# A minibinder against a DUF1572 domain-containing protein

The starting design, a 64-residue minibinder, lays its first two helices against a DUF1572 domain-containing protein from a Hydrogenedentes bacterium.

Target: MDQQIENQTIGELYLDSAIHRYTTMKQLGDKTLVQLSVEDMLWSPNSECNSIALTIKHLRGNMLSRWTDTLTTDGEKSYRNRDGEFLFDTPPTKDEIVALWEEGWECLLTAVGSFTADELAKPIIIRSQELALLDGINRQMFHVSYHVGQMVQLAKERLGERWQTLSIARGQSEQYIANARD

Starting design: SDDDDDDEDRIKRLARQIKSLKQLVKNGMSLETVKKIAKKYAKQSNVSYEFLLEIVLEEFEKSQ

This is the structural model for those sequences.
Amino acid sequence: MDQQIENQTIGELYLDSAIHRYTTMKQLGDKTLVQLSVEDMLWSPNSECNSIALTIKHLRGNMLSRWTDTLTTDGEKSYRNRDGEFLFDTPPTKDEIVALWEEGWECLLTAVGSFTADELAKPIIIRSQELALLDGINRQMFHVSYHVGQMVQLAKERLGERWQTLSIARGQSEQYIANARD
Amino acid sequence: SDDDDDDEDRIKRLARQIKSLKQLVKNGMSLETVKKIAKKYAKQSNVSYEFLLEIVLEEFEKSQ
Repeated sequence: MDQQIENQTIGELYLDSAIHRYTTMKQLGDKTLVQLSVEDMLWSPNSECNSIALTIKHLRGNMLSRWTDTLTTDGEKSYRNRDGEFLFDTPPTKDEIVALWEEGWECLLTAVGSFTADELAKPIIIRSQELALLDGINRQMFHVSYHVGQMVQLAKERLGERWQTLSIARGQSEQYIANARD
Repeated sequence: SDDDDDDEDRIKRLARQIKSLKQLVKNGMSLETVKKIAKKYAKQSNVSYEFLLEIVLEEFEKSQ
């Protein structure tokens, strides 16, 4: 019996759903990145396309800006260097790209996991424009879904027949559990 | 009083933080990431990290 659904407000259900959907989207990206070399992450098909690595740098910058002090400061931080999110001054390693990915998600999930249902109707500010926190969470969901979808498509284009399905194999679930005990 | 309202808000936030940590574990988020979030919640809500960590580890064992 699932008591969670029977006893929750719509706001509590929304927050549970948001965390679930964000987790699913991150897992899709995780499974994509594990298949890629740094060269694959830096590849793009033409000059108009951002690479997976640049997309990740942009996602991290966006996530840190929106989800740091969200209820009390503008979601477009004055110190954000948005133009710098679309270039690397020196070639990054795979580990550095993955660290950017993880940093952005940690910030987002920390914030969204801490909001209460009472706060969903409260205003937040992005570039001096007011919106409800709920709408800010929805807006972010579209933004991450859009970019993760681009990452998957780029990975498929780069890898071709080397691309592996994104389902979790039975044995891989147990490997994740063993790692947690360290 | 205003102090009572502040305490209730603080309690609500901690309860939501605990629920979110459990949900992240149940949904398959890496334990490394969940521990980092729990450390931030412990500081934000002025509770010990060990308290939140025990909740996280218990939920992780249930998910085996």

All structures and binding changes described here come from a model that predicts and scores the complex, with nothing measured at the bench.

On binder helix 1, Lys12 and Arg13 form salt bridges with target Asp118 and Glu119, while Arg16 and Lys19 pair with target Asp16. Binder Leu24, Met29 and Ile37 gather around target Leu109. Helix 2 also meets target Glu106, Thr110, Gly113 and Ser114. Every substitution is made in the binder, on the running best.

## p.Tyr41Met

The p.Tyr41Met mutant is superior by the score and becomes the running best. On helix 2, methionine gives up tyrosine's hydrogen bonds to the backbone of target Thr110 and Ser114 but still packs against Thr110 and Gly113. Binder Thr33, Lys36 and Gln44 gain polar contacts with target Glu102, Glu106 and Ser114, respectively, while binder Met29 leaves target Leu109. The slimmer, flexible side chain may let the helix settle more closely.

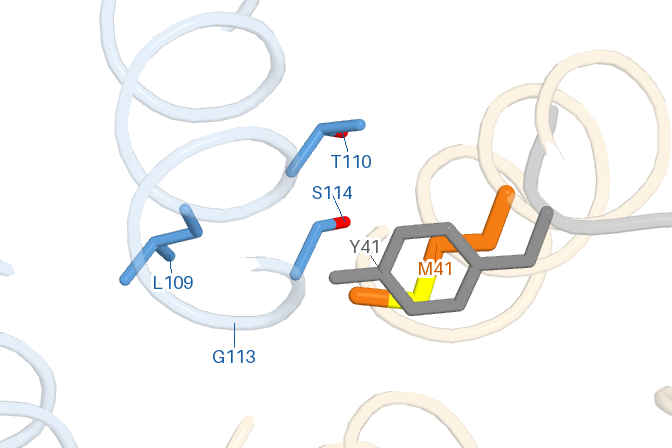
Substitution p.Tyr41Met beside target Thr110, Gly113 and Ser114, with the old side chain gray, the new one orange and target residues blue. The close-ups each come from a single predicted structure, whose polar contacts are dashed; only those that persist from model to model count as bonds in the text.

## p.Arg16Asp and p.Asn27Ile

Predicted affinity is far lower with p.Arg16Asp and p.Asn27Ile, and the model finds no reliable placement. An acid replaces the arginine paired with target Asp16, inviting repulsion, and isoleucine replaces a polar residue beside target Thr23. Either could be responsible.

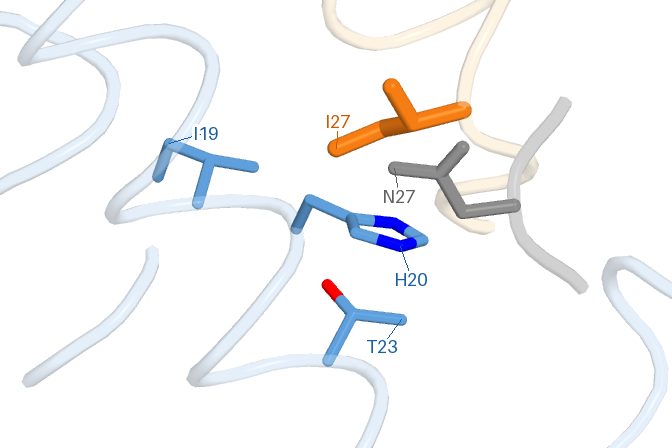
Substitution p.Asn27Ile near target Ile19, His20 and Thr23.

## p.Met29Asp and p.Gln64Gly

Combining p.Met29Asp with p.Gln64Gly gives a far inferior score and an uncertain binding mode. Binder Met29, in the loop after helix 1, rests on target Thr23 and Lys26, whereas terminal Gln64 has no lasting contact. Lost loop packing is the likelier cause, though the pair leaves this unproven.

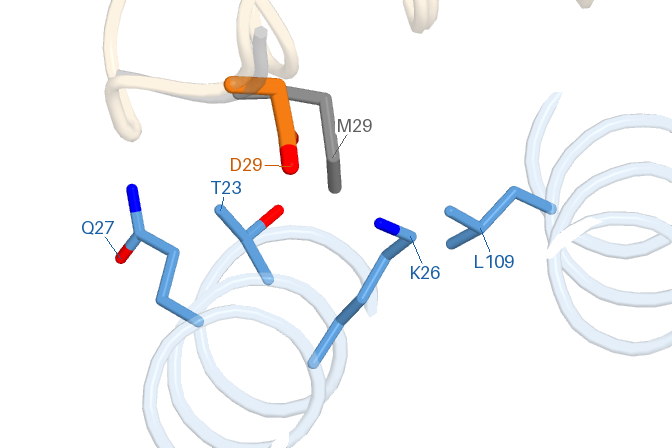
Substitution p.Met29Asp, overlaid on the earlier pose, near target Thr23, Lys26 and Leu109.

## p.Asn27Glu

With p.Asn27Glu, predicted affinity is much lower. The binder shifts, and this residue at the end of helix 1 trades packing on target Thr23 for packing and a hydrogen bond with His20, keeping its backbone bond to Gln27. A longer, charged side chain may fit poorly in the original pose.

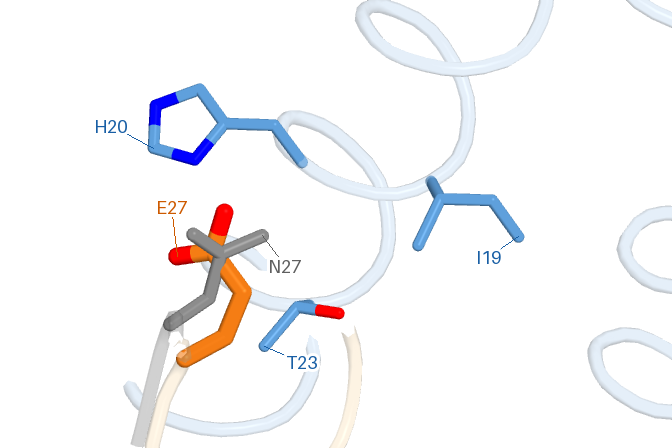
Substitution p.Asn27Glu beside target Ile19, His20 and Thr23.

## p.Ser20Ala

The score is essentially unchanged by p.Ser20Ala, so binder Ser20 stays. Alanine loses the hydrogen bond to the backbone of target Gly113 but still packs there, suggesting that a compact fit matters more than the hydroxyl.

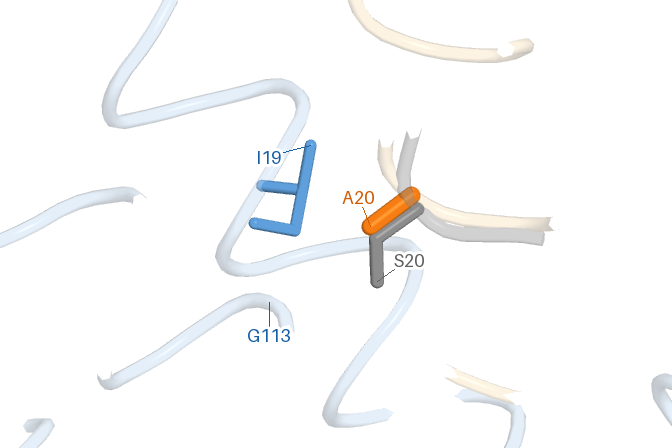
Substitution p.Ser20Ala near target Ile19 and Gly113.

## p.Arg16Trp and p.Met29Thr

The mutant carrying p.Arg16Trp and p.Met29Thr is inferior by the score. Tryptophan spreads over target Glu12, Leu15, Thr116 and Ala117 but forfeits the salt bridge to Asp16. The short threonine only grazes target Thr23 and Gln27. The added aromatic surface apparently cannot offset the combined losses.

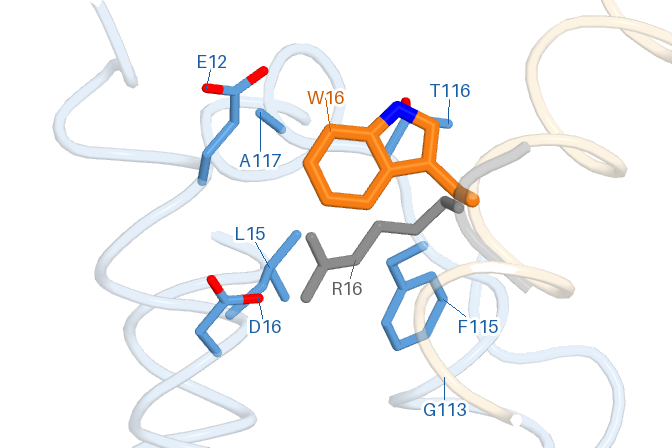
Substitution p.Arg16Trp among target Glu12, Leu15, Asp16, Thr116 and Ala117.

## p.Phe60Ala

Predicted affinity holds about level with p.Phe60Ala, which is not retained. Neither side chain at this helix 3 position engages the target consistently, which fits the indifference.

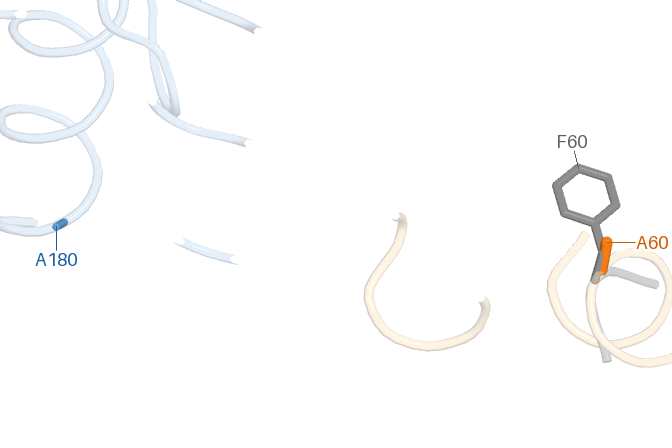
Substitution p.Phe60Ala with target Ala180.

## p.Lys36Glu

The charge reversal p.Lys36Glu scores about the same and is left behind. On helix 2, a salt bridge to target Glu106 gives way to neighboring like charges, although packing persists. That bridge seems dispensable, perhaps because binder Lys40 also pairs with this glutamate.

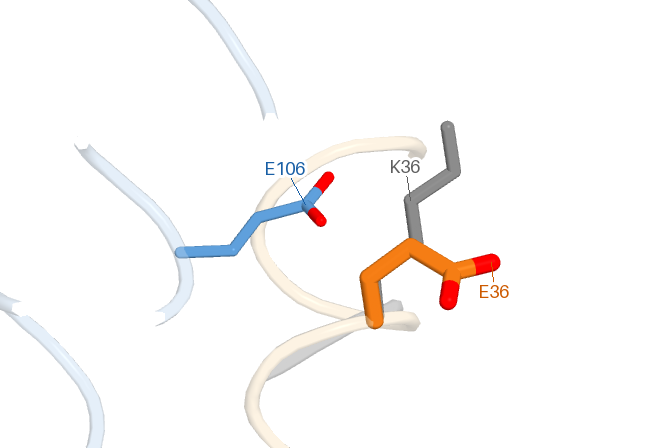
Substitution p.Lys36Glu beside target Glu106.

## p.Glu61Tyr

By the score, p.Glu61Tyr is inferior. Neither glutamate nor tyrosine maintains contact with the target from helix 3, so the contacts offer no explanation.

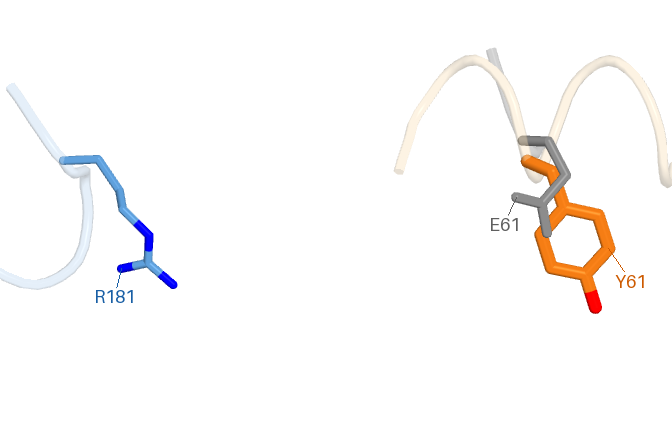
Substitution p.Glu61Tyr with target Arg181.

## p.Arg13His

The p.Arg13His mutant has lower predicted affinity. Arginine supplies a salt bridge to target Glu119 and a hydrogen bond to the backbone of Ser114. Histidine packs on target Thr116 and Glu119 and hydrogen-bonds to the latter, while binder Lys40 gains packing on target Glu106. Shorter and mostly neutral, histidine probably cannot match arginine's reach and charge.

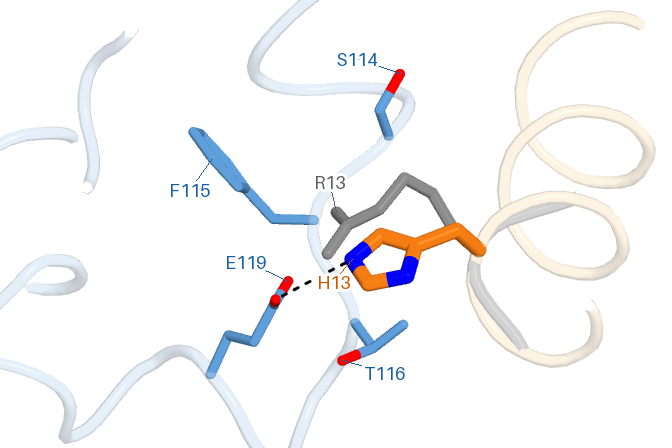
Substitution p.Arg13His near target Ser114, Thr116 and Glu119.

## p.Gln17Met and p.Met29Phe

Together, p.Gln17Met and p.Met29Phe are inferior by the score. Methionine still lies against target Ser114 but loses glutamine's hydrogen bond, while phenylalanine keeps the loop's contacts and adds target Leu109. Binder Asn27 and Ile37 gain contacts, but Gln23, Leu24 and Thr33 lose theirs with target Asp16, Ile19 and Glu102, respectively. Either the missing bond or the bulky ring could unsettle the fit.

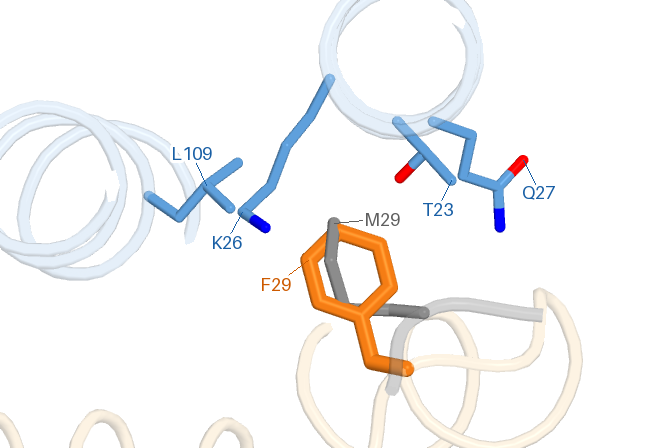
Substitution p.Met29Phe near target Thr23, Lys26 and Leu109.

## p.Lys12Leu

A far lower predicted affinity follows p.Lys12Leu. The salt bridge from helix 1 to target Asp118 disappears, and leucine merely brushes Thr116. Binder Met29 also exchanges target Lys26 for Leu109. The ion pair appears to anchor this edge of the interface.

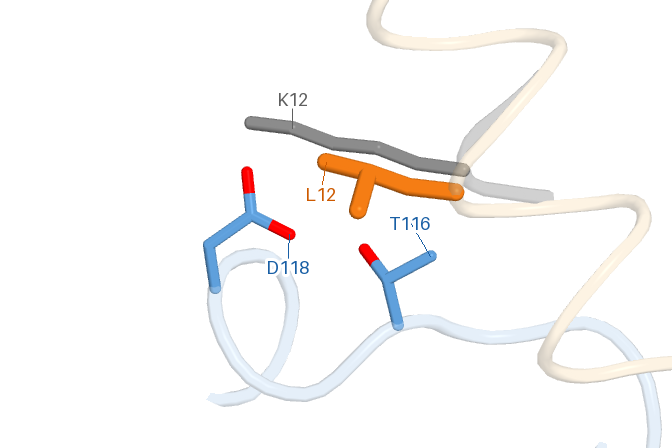
Substitution p.Lys12Leu near target Thr116 and Asp118.

## p.Gln23Phe

The p.Gln23Phe mutant is comparable by the score and is not adopted. Phenylalanine drops the hydrogen bond to the backbone of target Asp16 but extends packing from Asp16 and Ile19 to His20. The two effects may cancel.

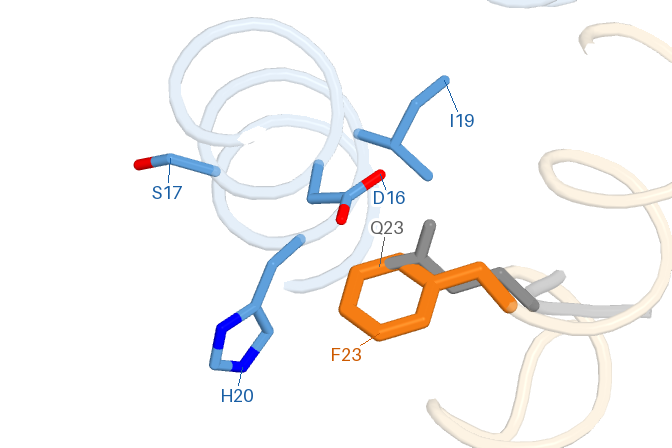
Substitution p.Gln23Phe against target Asp16, Ile19 and His20.

## p.Arg13Asn and p.Ile37Ala

Pairing p.Arg13Asn with p.Ile37Ala proves far inferior by the score, with no dependable complex emerging. Asparagine lacks the charge that paired with target Glu119, and alanine lacks the bulk that covered target Leu109 and Thr110. Their separate costs are unknown.

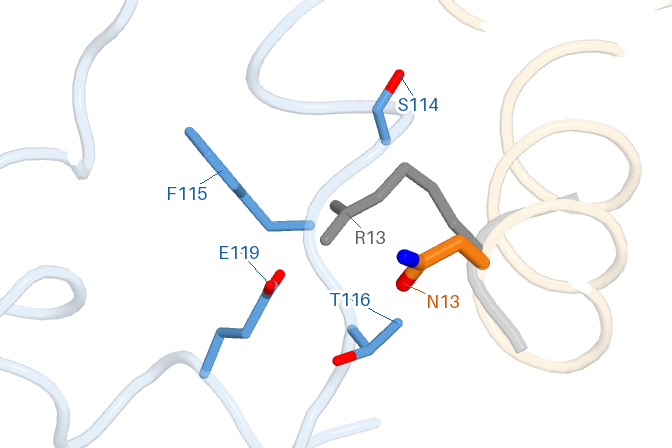
Substitution p.Arg13Asn, overlaid on the earlier pose, near target Ser114, Thr116 and Glu119.

## p.Arg16Asp and p.Gln17Tyr

For p.Arg16Asp with p.Gln17Tyr, predicted affinity is much lower and the binder's placement is unresolved. Aspartate removes the positive charge facing target Asp16, and tyrosine may crowd target Ser114. Both mutants containing p.Arg16Asp fare poorly, which casts suspicion on it without isolating it.

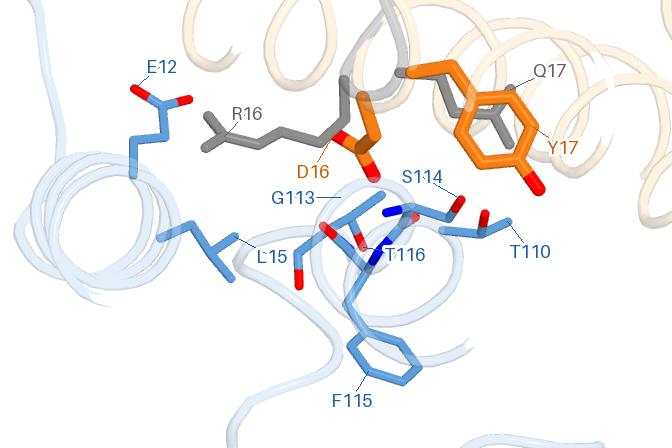
Substitutions p.Arg16Asp and p.Gln17Tyr, overlaid on the earlier pose, near target Glu12, Leu15, Gly113 and Ser114.

## p.Gln23Ile and p.Leu24Met

Predicted affinity is higher with p.Gln23Ile and p.Leu24Met, and this mutant becomes the running best. Isoleucine sheds the backbone hydrogen bond to target Asp16 and packs on Asp16, Ile19 and His20, while methionine retains leucine's partners, target Ile19 and Leu109. Binder Lys19 and Ile37 gain packing on target Asp16 and Glu106, respectively, and binder Asn27 hydrogen-bonds to target His20. Phenylalanine at binder position 23 reached the same residues without benefit, so the gain may reflect isoleucine's shape, methionine's flexibility or both.

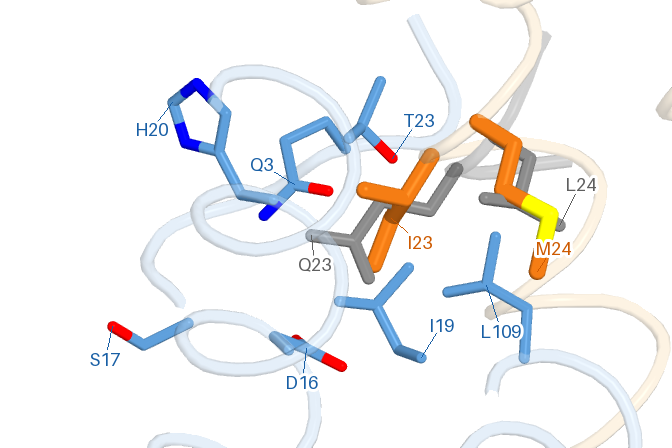
Substitutions p.Gln23Ile and p.Leu24Met near target Asp16, Ile19, His20 and Leu109.

## p.Met29Arg

The score marks p.Met29Arg as far inferior, and the model cannot place the binder with confidence. A charged group replaces the methionine lying on target Thr23 and Lys26. Burying that charge, especially near a lysine, is probably costly.

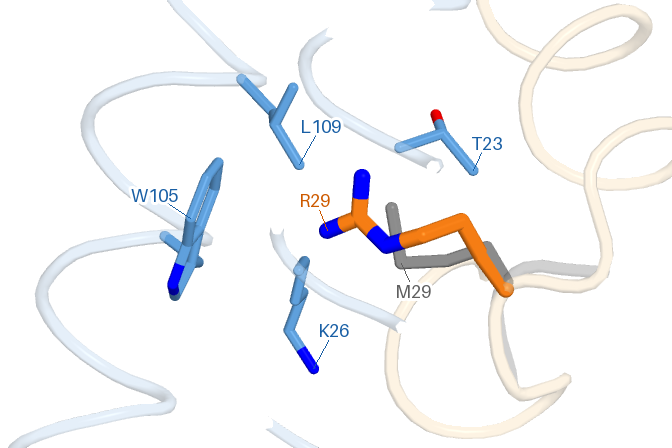
Substitution p.Met29Arg, overlaid on the earlier pose, near target Thr23, Lys26 and Leu109.

## What the target asks of a binder

The best design overall carries p.Gln23Ile, p.Leu24Met and p.Tyr41Met. It is far superior to the start by the score, and its interface is predicted with confidence.

Final design: SDDDDDDEDRIKRLARQIKSLKIMVKNGMSLETVKKIAKKMAKQSNVSYEFLLEIVLEEFEKSQ

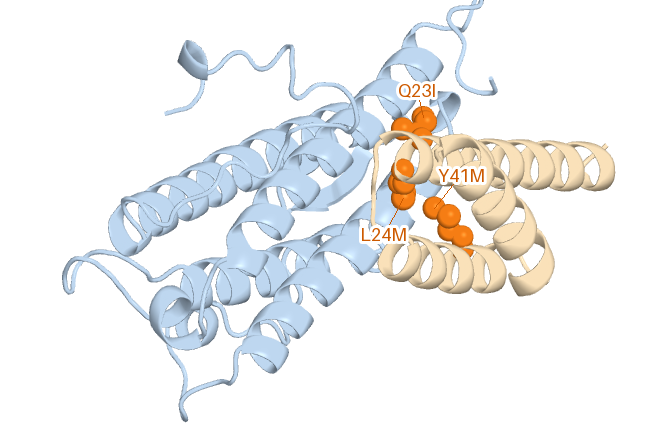
The final complex, with the target pale blue, the binder pale orange and side chains that differ from the start as orange spheres.

The predictions favor long, positive side chains on helix 1: binder Lys12 for target Asp118, Arg13 for target Glu119 and, judging only from double mutants, Arg16 for target Asp16. They also favor nonpolar packing, with binder Ile23, Met24 and Ile37 over target Ile19 and Leu109, and binder Met41 against target Thr110 and Gly113.

Elsewhere on the binder, small residues suit position 20, and Gln17, Asn27 and Met29 are best kept, since every mutant altering them scores lower, though often alongside another substitution. Lys36 and Phe60 tolerate the changes tried, whereas tyrosine at 61 is disfavored for unclear reasons. The clearest things to avoid are losing the positive charge at 12 or 13, placing glutamate at 27 and putting a charged residue at 29.